# Designing a minibinder against ribosomal protein bS6

The target is small ribosomal subunit protein bS6 from Endomicrobium trichonymphae: MNYESTFIISPEAPIEKVEELTAKAVKIIEDLKGTFKTAQQLGKKRFAYPINKLREGSYVYIEFSGNGETVNALENFFKFNDLIVRFLTVKVEKKRVVAKMVAKAEPQAAMPQAANTAVTEVR

The starting binder has 67 residues: GFEEFEKLVKEIIKEAKKEVEGPGSLQVFLVFDLAIEVVKKYISDEELDEYIDKIFDLVVKMVLEDN

Structure prediction before any mutation:
């Protein structure tokens, strides 16, 4: 199964910490018999709706393959990490490769607190 | 209620999707953000707080199921 995940890191985290968290995510994927494919640091983006009083966050995108154990472990890492503000993991069924990011509006907002683990598994 | 408002929100999300390209996991967040900037113009802050989760669920559905 191919997956992609976007996670948002607190703007207070320095770039070295962003890199560390990304490397930890990759290690979790590989430890759970997944295969890391690529990662992109997309930089800081503003939220249109504040999350925990934060008005922005650092976005990271990863592509990987694996199974339900891989995804569960990765999402537990995100969920219990104080620096991870929001995340979303999606199963890739249309063979999407690295897509170019074209953002037209400045504010980028993650989900409010009640939906910070929304996962869509398309069957 | 939200049901009547939902029709407007779906149109807003459709328009926001045209402005954003990218992988679904990122596109959801970007479309949500664009949609909220528009939705703010039609409802109070209290209504926005009440509906925010439902709006996000619609964004997830429309971005990931329509592609």
């Amino acid at each position: 199964m191919n997956y992609e995940s976007t996670f948002i890191i607190s703007p207070e985290a320095p770039i070295e910490k962003v890199e560390e968290l990304t490397a930890k995510a990759v290690k979790i994927i590989e430890d759970l018999k997944g295969t890391f494919k690529t990662a992109q640091q997309l930089g800081k983006k503003r939220f249109a709706y504040p999350i925990n009083k934060l008005r922005e966050g650092s976005y990271v995108y990863i592509e990987f393959s694996g199974n339900g154990e891989t995804v569960n472990a990765l999402e537990n890492f995100f969920k219990f990490n104080d620096l991870i503000v929001r995340f979303l993991t999606v199963k890739v069924e249309k063979k999407r490769v690295v897509a170019k990011m074209v953002a037209k509006a400045e504010p980028q907002a993650a989900m409010p607190q009640a939906a910070n683990t929304a996962v869509t598994e398309v069957r | 209620g939200f049901e009547e408002f939902e029709k407007l929100v779906k149109e807003i999300i459709k328009e926001a999707k045209k402005e954003v390209e990218g992988p679904g996991s990122l596109q959801v967040f970007l479309v949500f953000d664009l949609a909220i900037e528009v939705v703010k113009k039609y409802i109070s802050d209290e209504e926005l707080d009440e509906y925010i989760d439902k709006i996000f669920d619609l964004v997830v559905k429309m971005v990931l199921e329509d592609n």

The site spans a sheet face of the target, including Glu4, Thr6, Leu42, Arg86, Leu88 and Val90, and a loop carrying its Phe47, Ala48 and Tyr49. The binder meets it mainly with helices 2 and 3. All structures and binding effects here are computed predictions, not experimental findings.

Each trial makes substitutions in the running best, which is initially the starting binder.

## Trial 1

What does Pro23→Thr + Phe29→Glu do to the strength of the complex?

It is predicted to weaken it and is dropped. The binder's loop residue Pro23 rests on target Tyr61, while Phe29 in helix 2 covers target Thr6, Ile8, Arg86, Phe87 and Leu88. The variant cannot be placed reliably. Burying a charge in that largely nonpolar patch is a plausible cause, but neither substitution is tested alone.

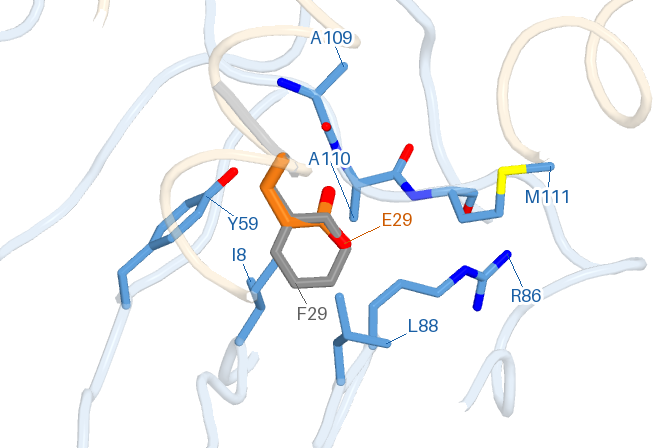
Phe29→Glu overlaid on the earlier pose, with the old side chain gray, the new one orange and target residues, including Ile8, Arg86 and Leu88, blue. These views use one predicted model apiece and draw its polar contacts as dashes; the text follows the consensus of the predictions, so the two can differ.

## Trial 2

How does Ile52→Phe + Lys54→Asn look for binding?

Promising: predicted binding improves, and this becomes the running best. In helix 3, Ile52 touches target Tyr49; in a shifted pose, Phe52 also reaches target Arg86. An aromatic ring suits both neighbours. Position 54 makes no lasting contact either way, though its contribution cannot be separated.

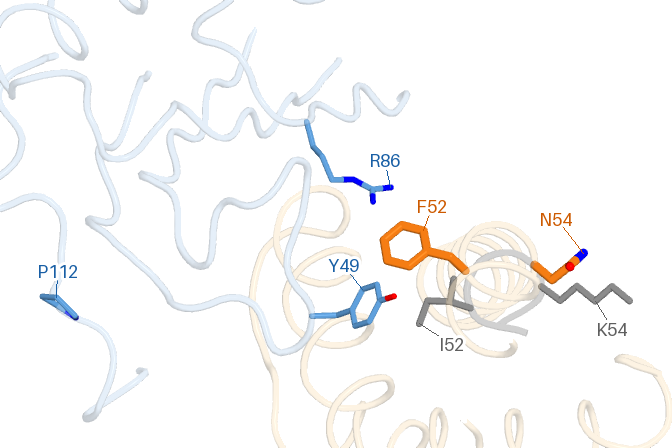
Ile52→Phe + Lys54→Asn, with target Tyr49, Arg86 and Pro112.

## Trial 3

Could you help me understand how Glu21→Lys + Phe56→Ile affects recognition of the target?

Predicted recognition suffers, so the running best stands. Phe56 in helix 3 lies against target Arg86, whereas Ile56 only grazes target Arg123. Loop position 21 stays off the interface. Losing the ring may be the cost, although the charge reversal could also matter.

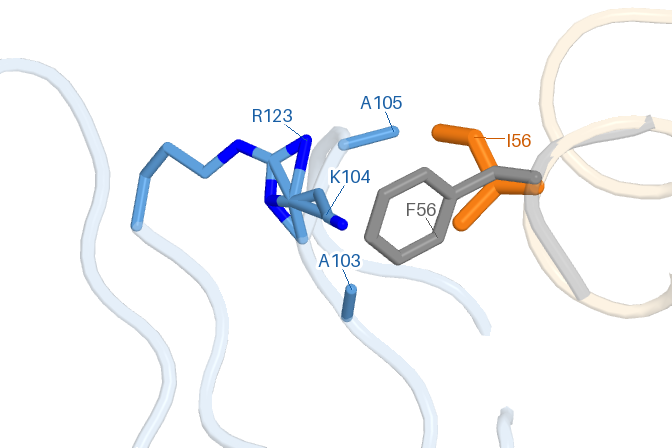
Phe56→Ile, with the old binder overlaid on the new pose and target Lys104 and Arg123.

## Trial 4

Will Leu26→Ser let the binder engage the target more strongly?

No, far less strongly in the prediction, and leucine stays. Leu26 in helix 2 hydrogen-bonds through its backbone to target Thr6 and leans on target Leu42. Serine yields no dependable pose, probably because it is too small and polar to replace that packing.

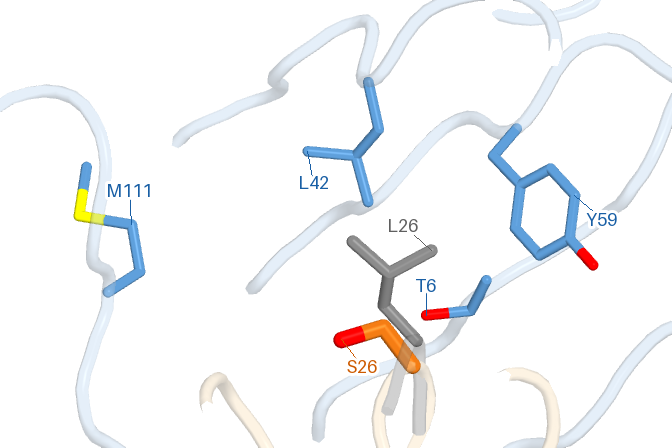
Leu26→Ser, with target Thr6, Leu42 and Tyr59.

## Trial 5

Would you keep the Asp33→Ile variant or drop it?

Drop it; predicted binding suffers badly. Asp33 in helix 2 nestles against target Phe47 and Ala48 and hydrogen-bonds to the latter's backbone. Isoleucine's side chain cannot make that bond, which may explain why no convincing complex emerges.

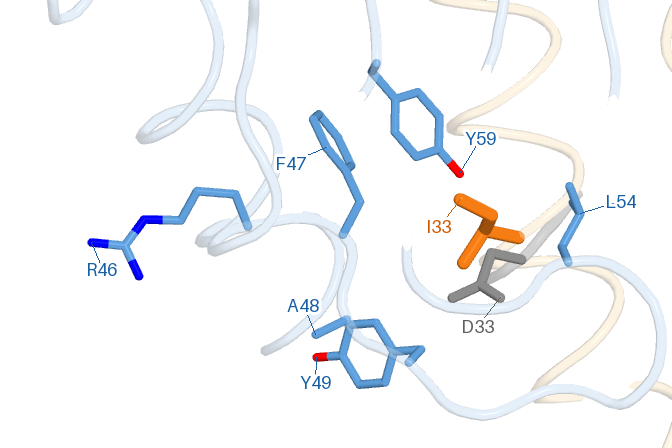
Asp33→Ile, with target Phe47, Ala48 and Tyr49.

## Trial 6

What does Ser25→Tyr do to the strength of the complex?

It greatly weakens the modelled complex and is discarded. Ser25, early in helix 2, hydrogen-bonds to target Glu4 and Thr6 and fits against target Ser5 and Val90. The variant has no reliable pose. Tyrosine retains a hydroxyl, but its ring is probably too bulky here.

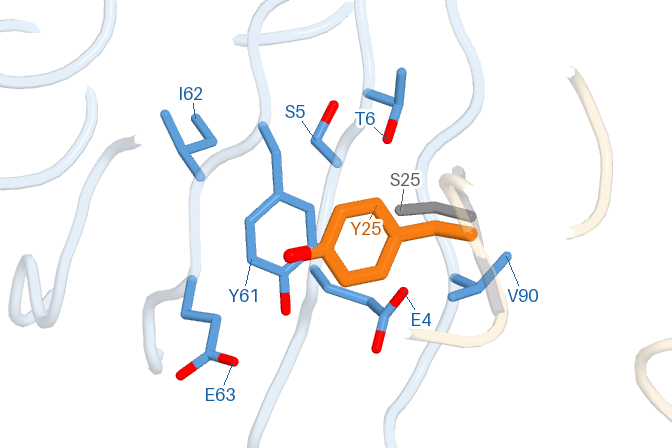
Ser25→Tyr overlaid on the earlier pose, with target Glu4, Ser5, Thr6 and Val90.

## Trial 7

How does Gly24→Pro look for binding?

Promising: computed binding improves, and Pro24 joins the running best. Glycine's backbone hydrogen bond to target Glu4 gives way to faint contact with target Glu4 and Val90, so the contacts do not explain the gain. Proline may steady the start of helix 2.

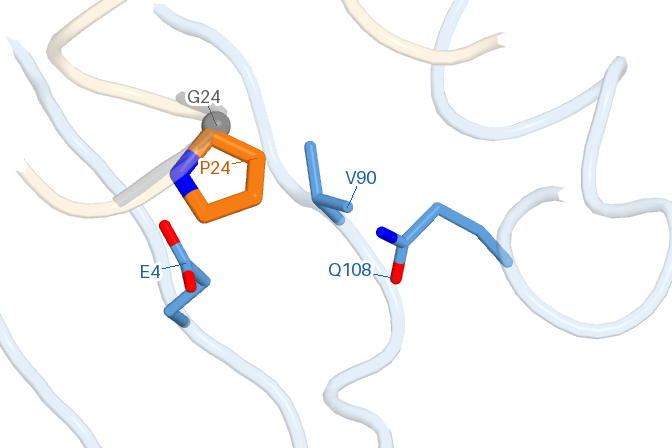
Gly24→Pro, with the old binder overlaid on the new pose and target Glu4 and Val90.

## Trial 8

I wonder, how does Leu26→Thr + Phe52→Gln affect recognition?

Recognition is predicted to suffer greatly, and neither is kept. Thr26 still meets target Leu42 and adds a hydrogen bond to target Thr6. Gln52, however, loses target Arg86 and scarcely reaches target Tyr49, while binder Asp33 loses its bond to target Ala48. The added bond apparently cannot offset these losses, though either substitution could contribute.

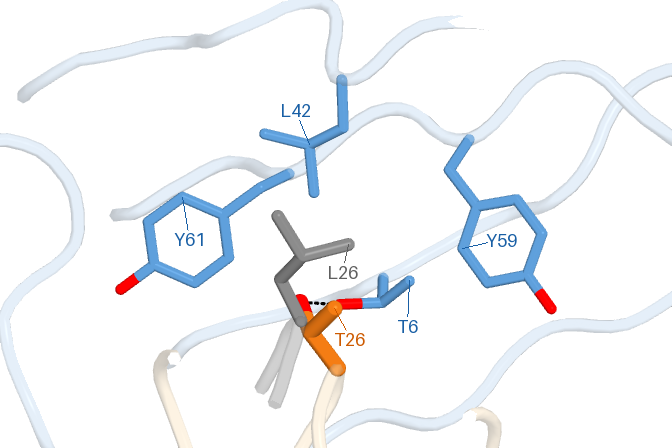
Leu26→Thr, with target Thr6, Leu42, Tyr59 and Tyr61.

## Trial 9

Will Val60→Pro let the binder engage the target more strongly?

No, weaker engagement is expected, so valine stays. Neither residue holds a target contact, but the pose moves and binder Asp49 loses its packing against target Tyr49. Proline within helix 3 probably distorts it.

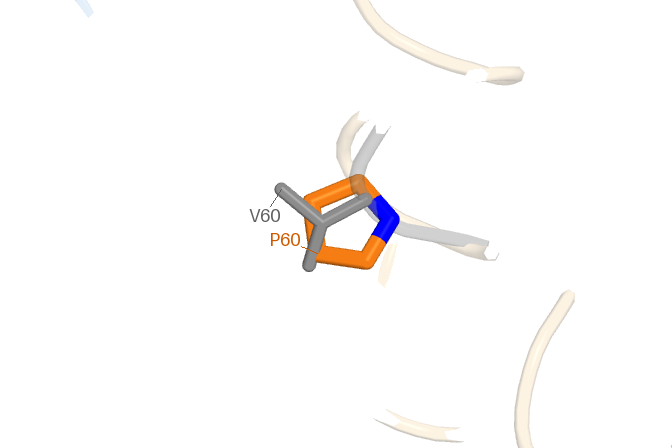
Val60→Pro, with the old binder overlaid on the new pose and no target residue near enough to draw.

## Trial 10

Would you keep the Glu65→Ala variant or drop it?

Either way; predicted binding hardly shifts, and the running best retains Glu65. This helix 3 position has no stable target contact before or after, which fits its tolerance.

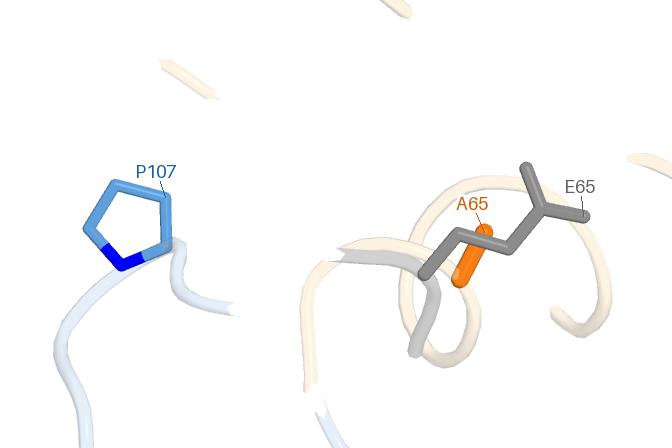
Glu65→Ala, with target Pro107.

## Trial 11

What does Leu48→Ile + Phe52→Trp do to the strength of the complex?

It lowers the computed strength and is set aside. Both helix 3 positions still touch target Tyr49, but Trp52 lacks phenylalanine's contact with target Arg86, and binder Ile36 and Asp49 lose packing against the target loop. The larger ring, isoleucine's branching or both may disturb the fit.

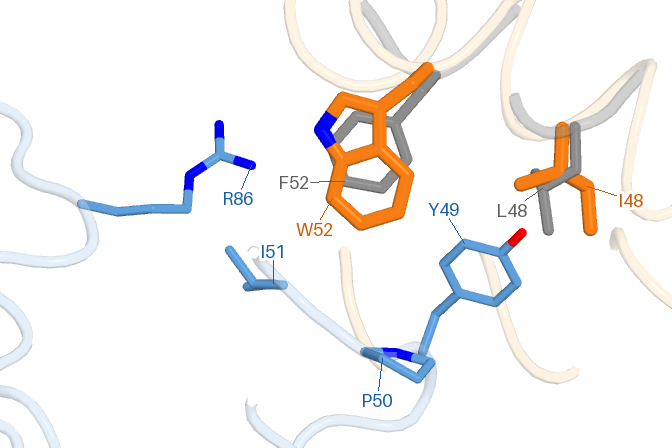
Leu48→Ile + Phe52→Trp, with the old binder overlaid on the new pose and target Tyr49, Ile51 and Arg86.

## Trial 12

How does Leu26→Thr + Phe56→Trp look for binding?

Poor; modelled binding deteriorates, and the pair is dropped. Thr26 again adds a bond to target Thr6 but now loses target Leu42. Trp56 merely brushes target Arg86 and Leu88, where phenylalanine packs against the arginine. Looser packing at either position could be responsible.

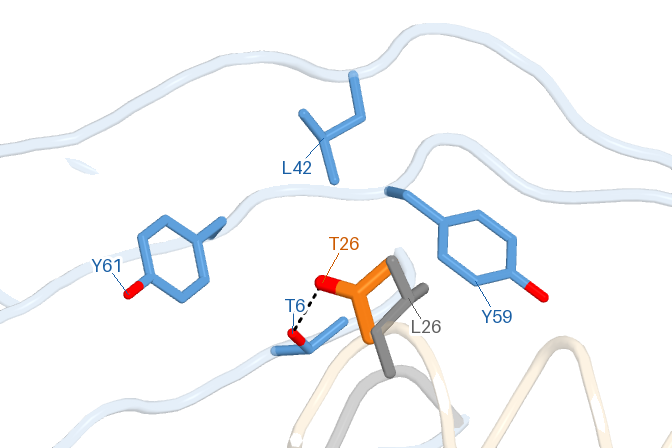
Leu26→Thr, with target Thr6, Leu42, Tyr59 and Tyr61.

## Trial 13

Could you explain the effect of Phe32→Gln + Asp66→Tyr on recognition?

Predicted recognition improves, and both enter the running best. Phe32 in helix 2 only skims target Arg86, whereas Gln32 hydrogen-bonds to it; an amide oxygen is a natural partner for arginine. Loop position 66 loses a faint contact with target Glu93. The new bond is a plausible explanation, but its effect is not isolated.

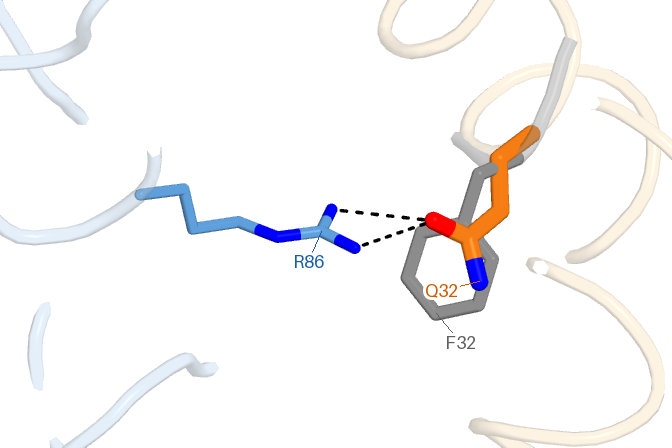
Phe32→Gln, with target Arg86.

## Trial 14

Will Lys40→Gln let the binder engage the target more strongly?

Yes, stronger engagement is predicted, making this the running best. Lys40 in helix 2 hardly reaches target Ala48, while Gln40 hydrogen-bonds to its backbone. The amide probably helps secure the loop that binder Asp33 already holds.

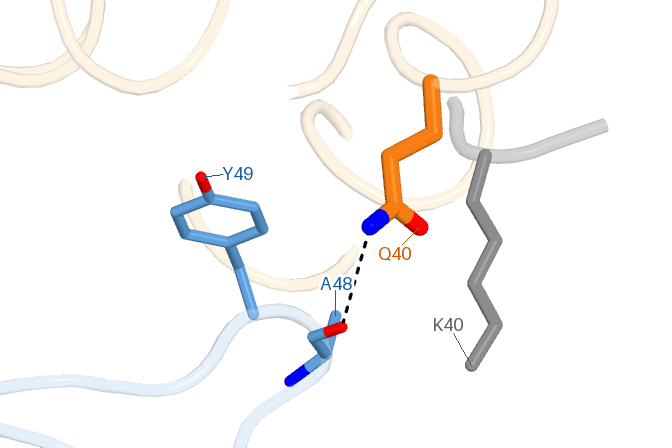
Lys40→Gln, with target Ala48 and Tyr49.

## Trial 15

Would you keep the Asp33→Trp + Leu64→Trp variant or drop it?

Drop it; computed binding falls sharply. Trp33 touches target Phe47 and Arg55 but gives up the bond to target Ala48. In helix 3, Trp64 retains target Val90 and adds target Met111. The lost bond echoes trial 5, although Trp64 may share the blame.

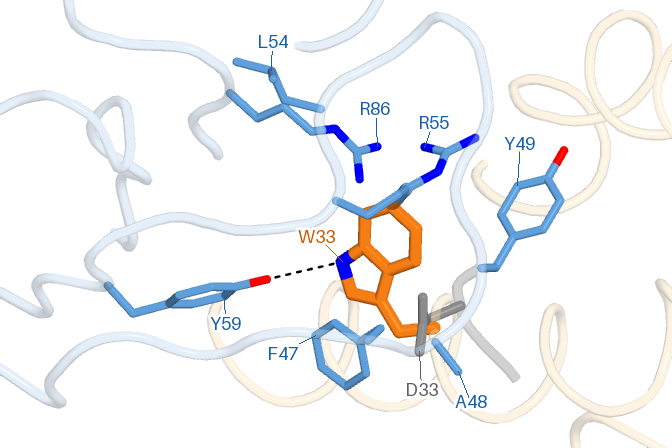
Asp33→Trp, with target Phe47, Ala48 and Arg55.

## Trial 16

What does Leu30→Lys do to the strength of the complex?

It is predicted to weaken it severely, so leucine remains. Leu30 in helix 2 just grazes target Lys45, and Lys30 has no persistent contact. So small a change does not explain the loss; repulsion between the lysines or poorer packing within the binder might.

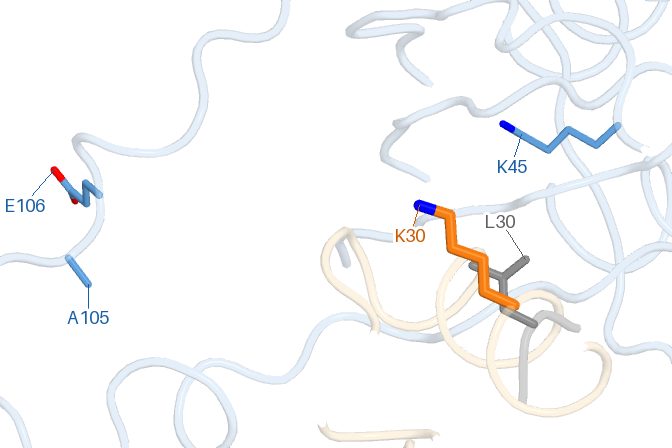
Leu30→Lys, with target Lys45, Ala105 and Glu106.

## Trial 17

How does Pro24→Ala + Ser25→His look for binding?

Very poor; predicted binding deteriorates steeply, and neither is kept. Pro24 rests on target Glu4, and Ser25 bonds to target Glu4 and Thr6, but the variant has no trustworthy placement. As with tyrosine, crowding at position 25 seems likely, and losing proline may add to it.

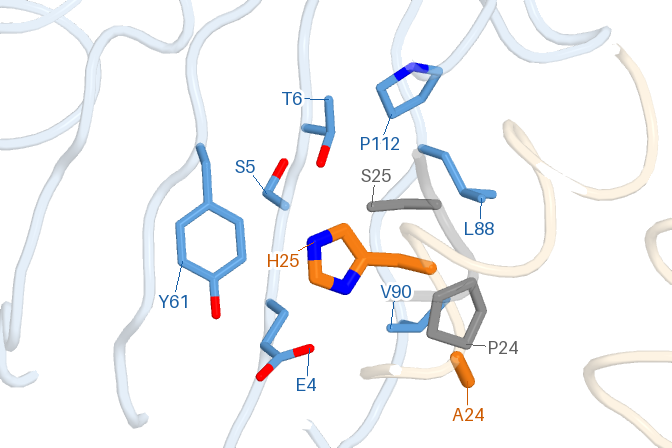
Pro24→Ala + Ser25→His, with target Glu4, Ser5, Thr6 and Val90.

## Trial 18

Can you help me see how Phe56→Thr affects recognition?

Modelled recognition suffers heavily, and phenylalanine stays. Phe56 packs against target Arg86 and Val122, while Thr56 retains only a glancing contact with the arginine. As the pose shifts, binder Asp45 and Asp49 lose contacts with target Tyr49. The ring appears to help seat helix 3.

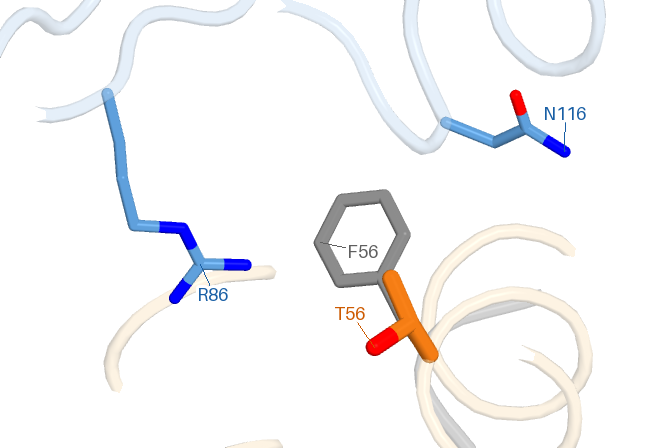
Phe56→Thr, with the old binder overlaid on the new pose and target Arg86 and Asn116.

## Trial 19

Will Asp53→Glu let the binder engage the target more strongly?

No, about as strongly in the prediction, so the running best is unchanged. The substitution preserves the charge at a helix 3 position where neither residue consistently meets the target.

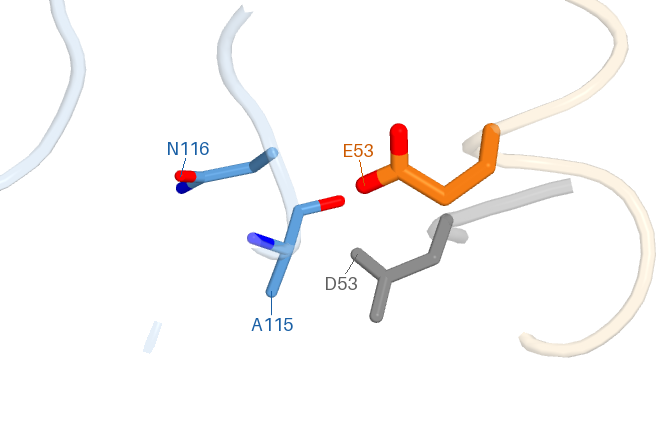
Asp53→Glu, with target Ala115 and Asn116.

## Which design comes out best?

The overall best is the design from trial 14: GFEEFEKLVKEIIKEAKKEVEGPPSLQVFLVQDLAIEVVQKYISDEELDEYFDNIFDLVVKMVLEYN

It carries Gly24→Pro + Phe32→Gln + Lys40→Gln + Ile52→Phe + Lys54→Asn + Asp66→Tyr. It is predicted to bind far better than the starting binder, and its interface is modelled with confidence.

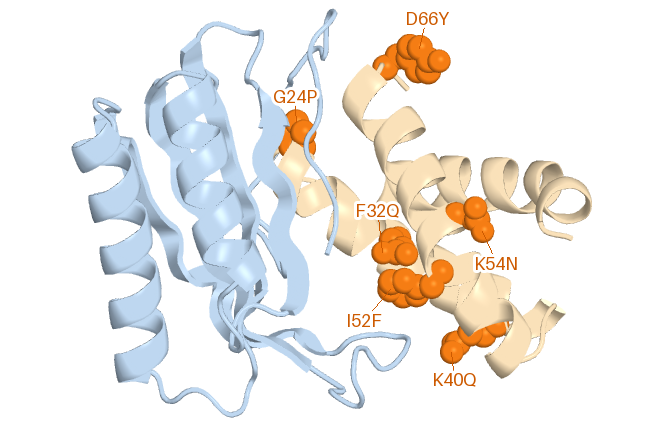
The final complex, with the target pale blue, the binder pale orange and side chains that differ from the start as orange spheres.

## What does this target want from a binder?

On the target's sheet, the predictions favor proline at binder position 24, a small hydrogen-bonding serine at 25 for target Glu4 and Thr6, and nonpolar packing from binder Leu26 and Phe29. At target Ala48, they favor side chains that bond to the backbone: aspartate at binder position 33 and glutamine at 40. Around target Tyr49 and Arg86, they favor phenylalanines at binder positions 52 and 56, with glutamine at 32 bonding to the arginine. The evidence for positions 29, 32 and 52 comes only from paired substitutions.

The predictions argue against bulk at binder position 25, small polar residues at 26, hydrophobic replacements at 33, lysine at 30 and proline at 60 inside helix 3. Every variant that replaces Phe52 or Phe56 also fares worse, whether the new side chain is smaller or larger, which suggests that fit matters more there than size alone.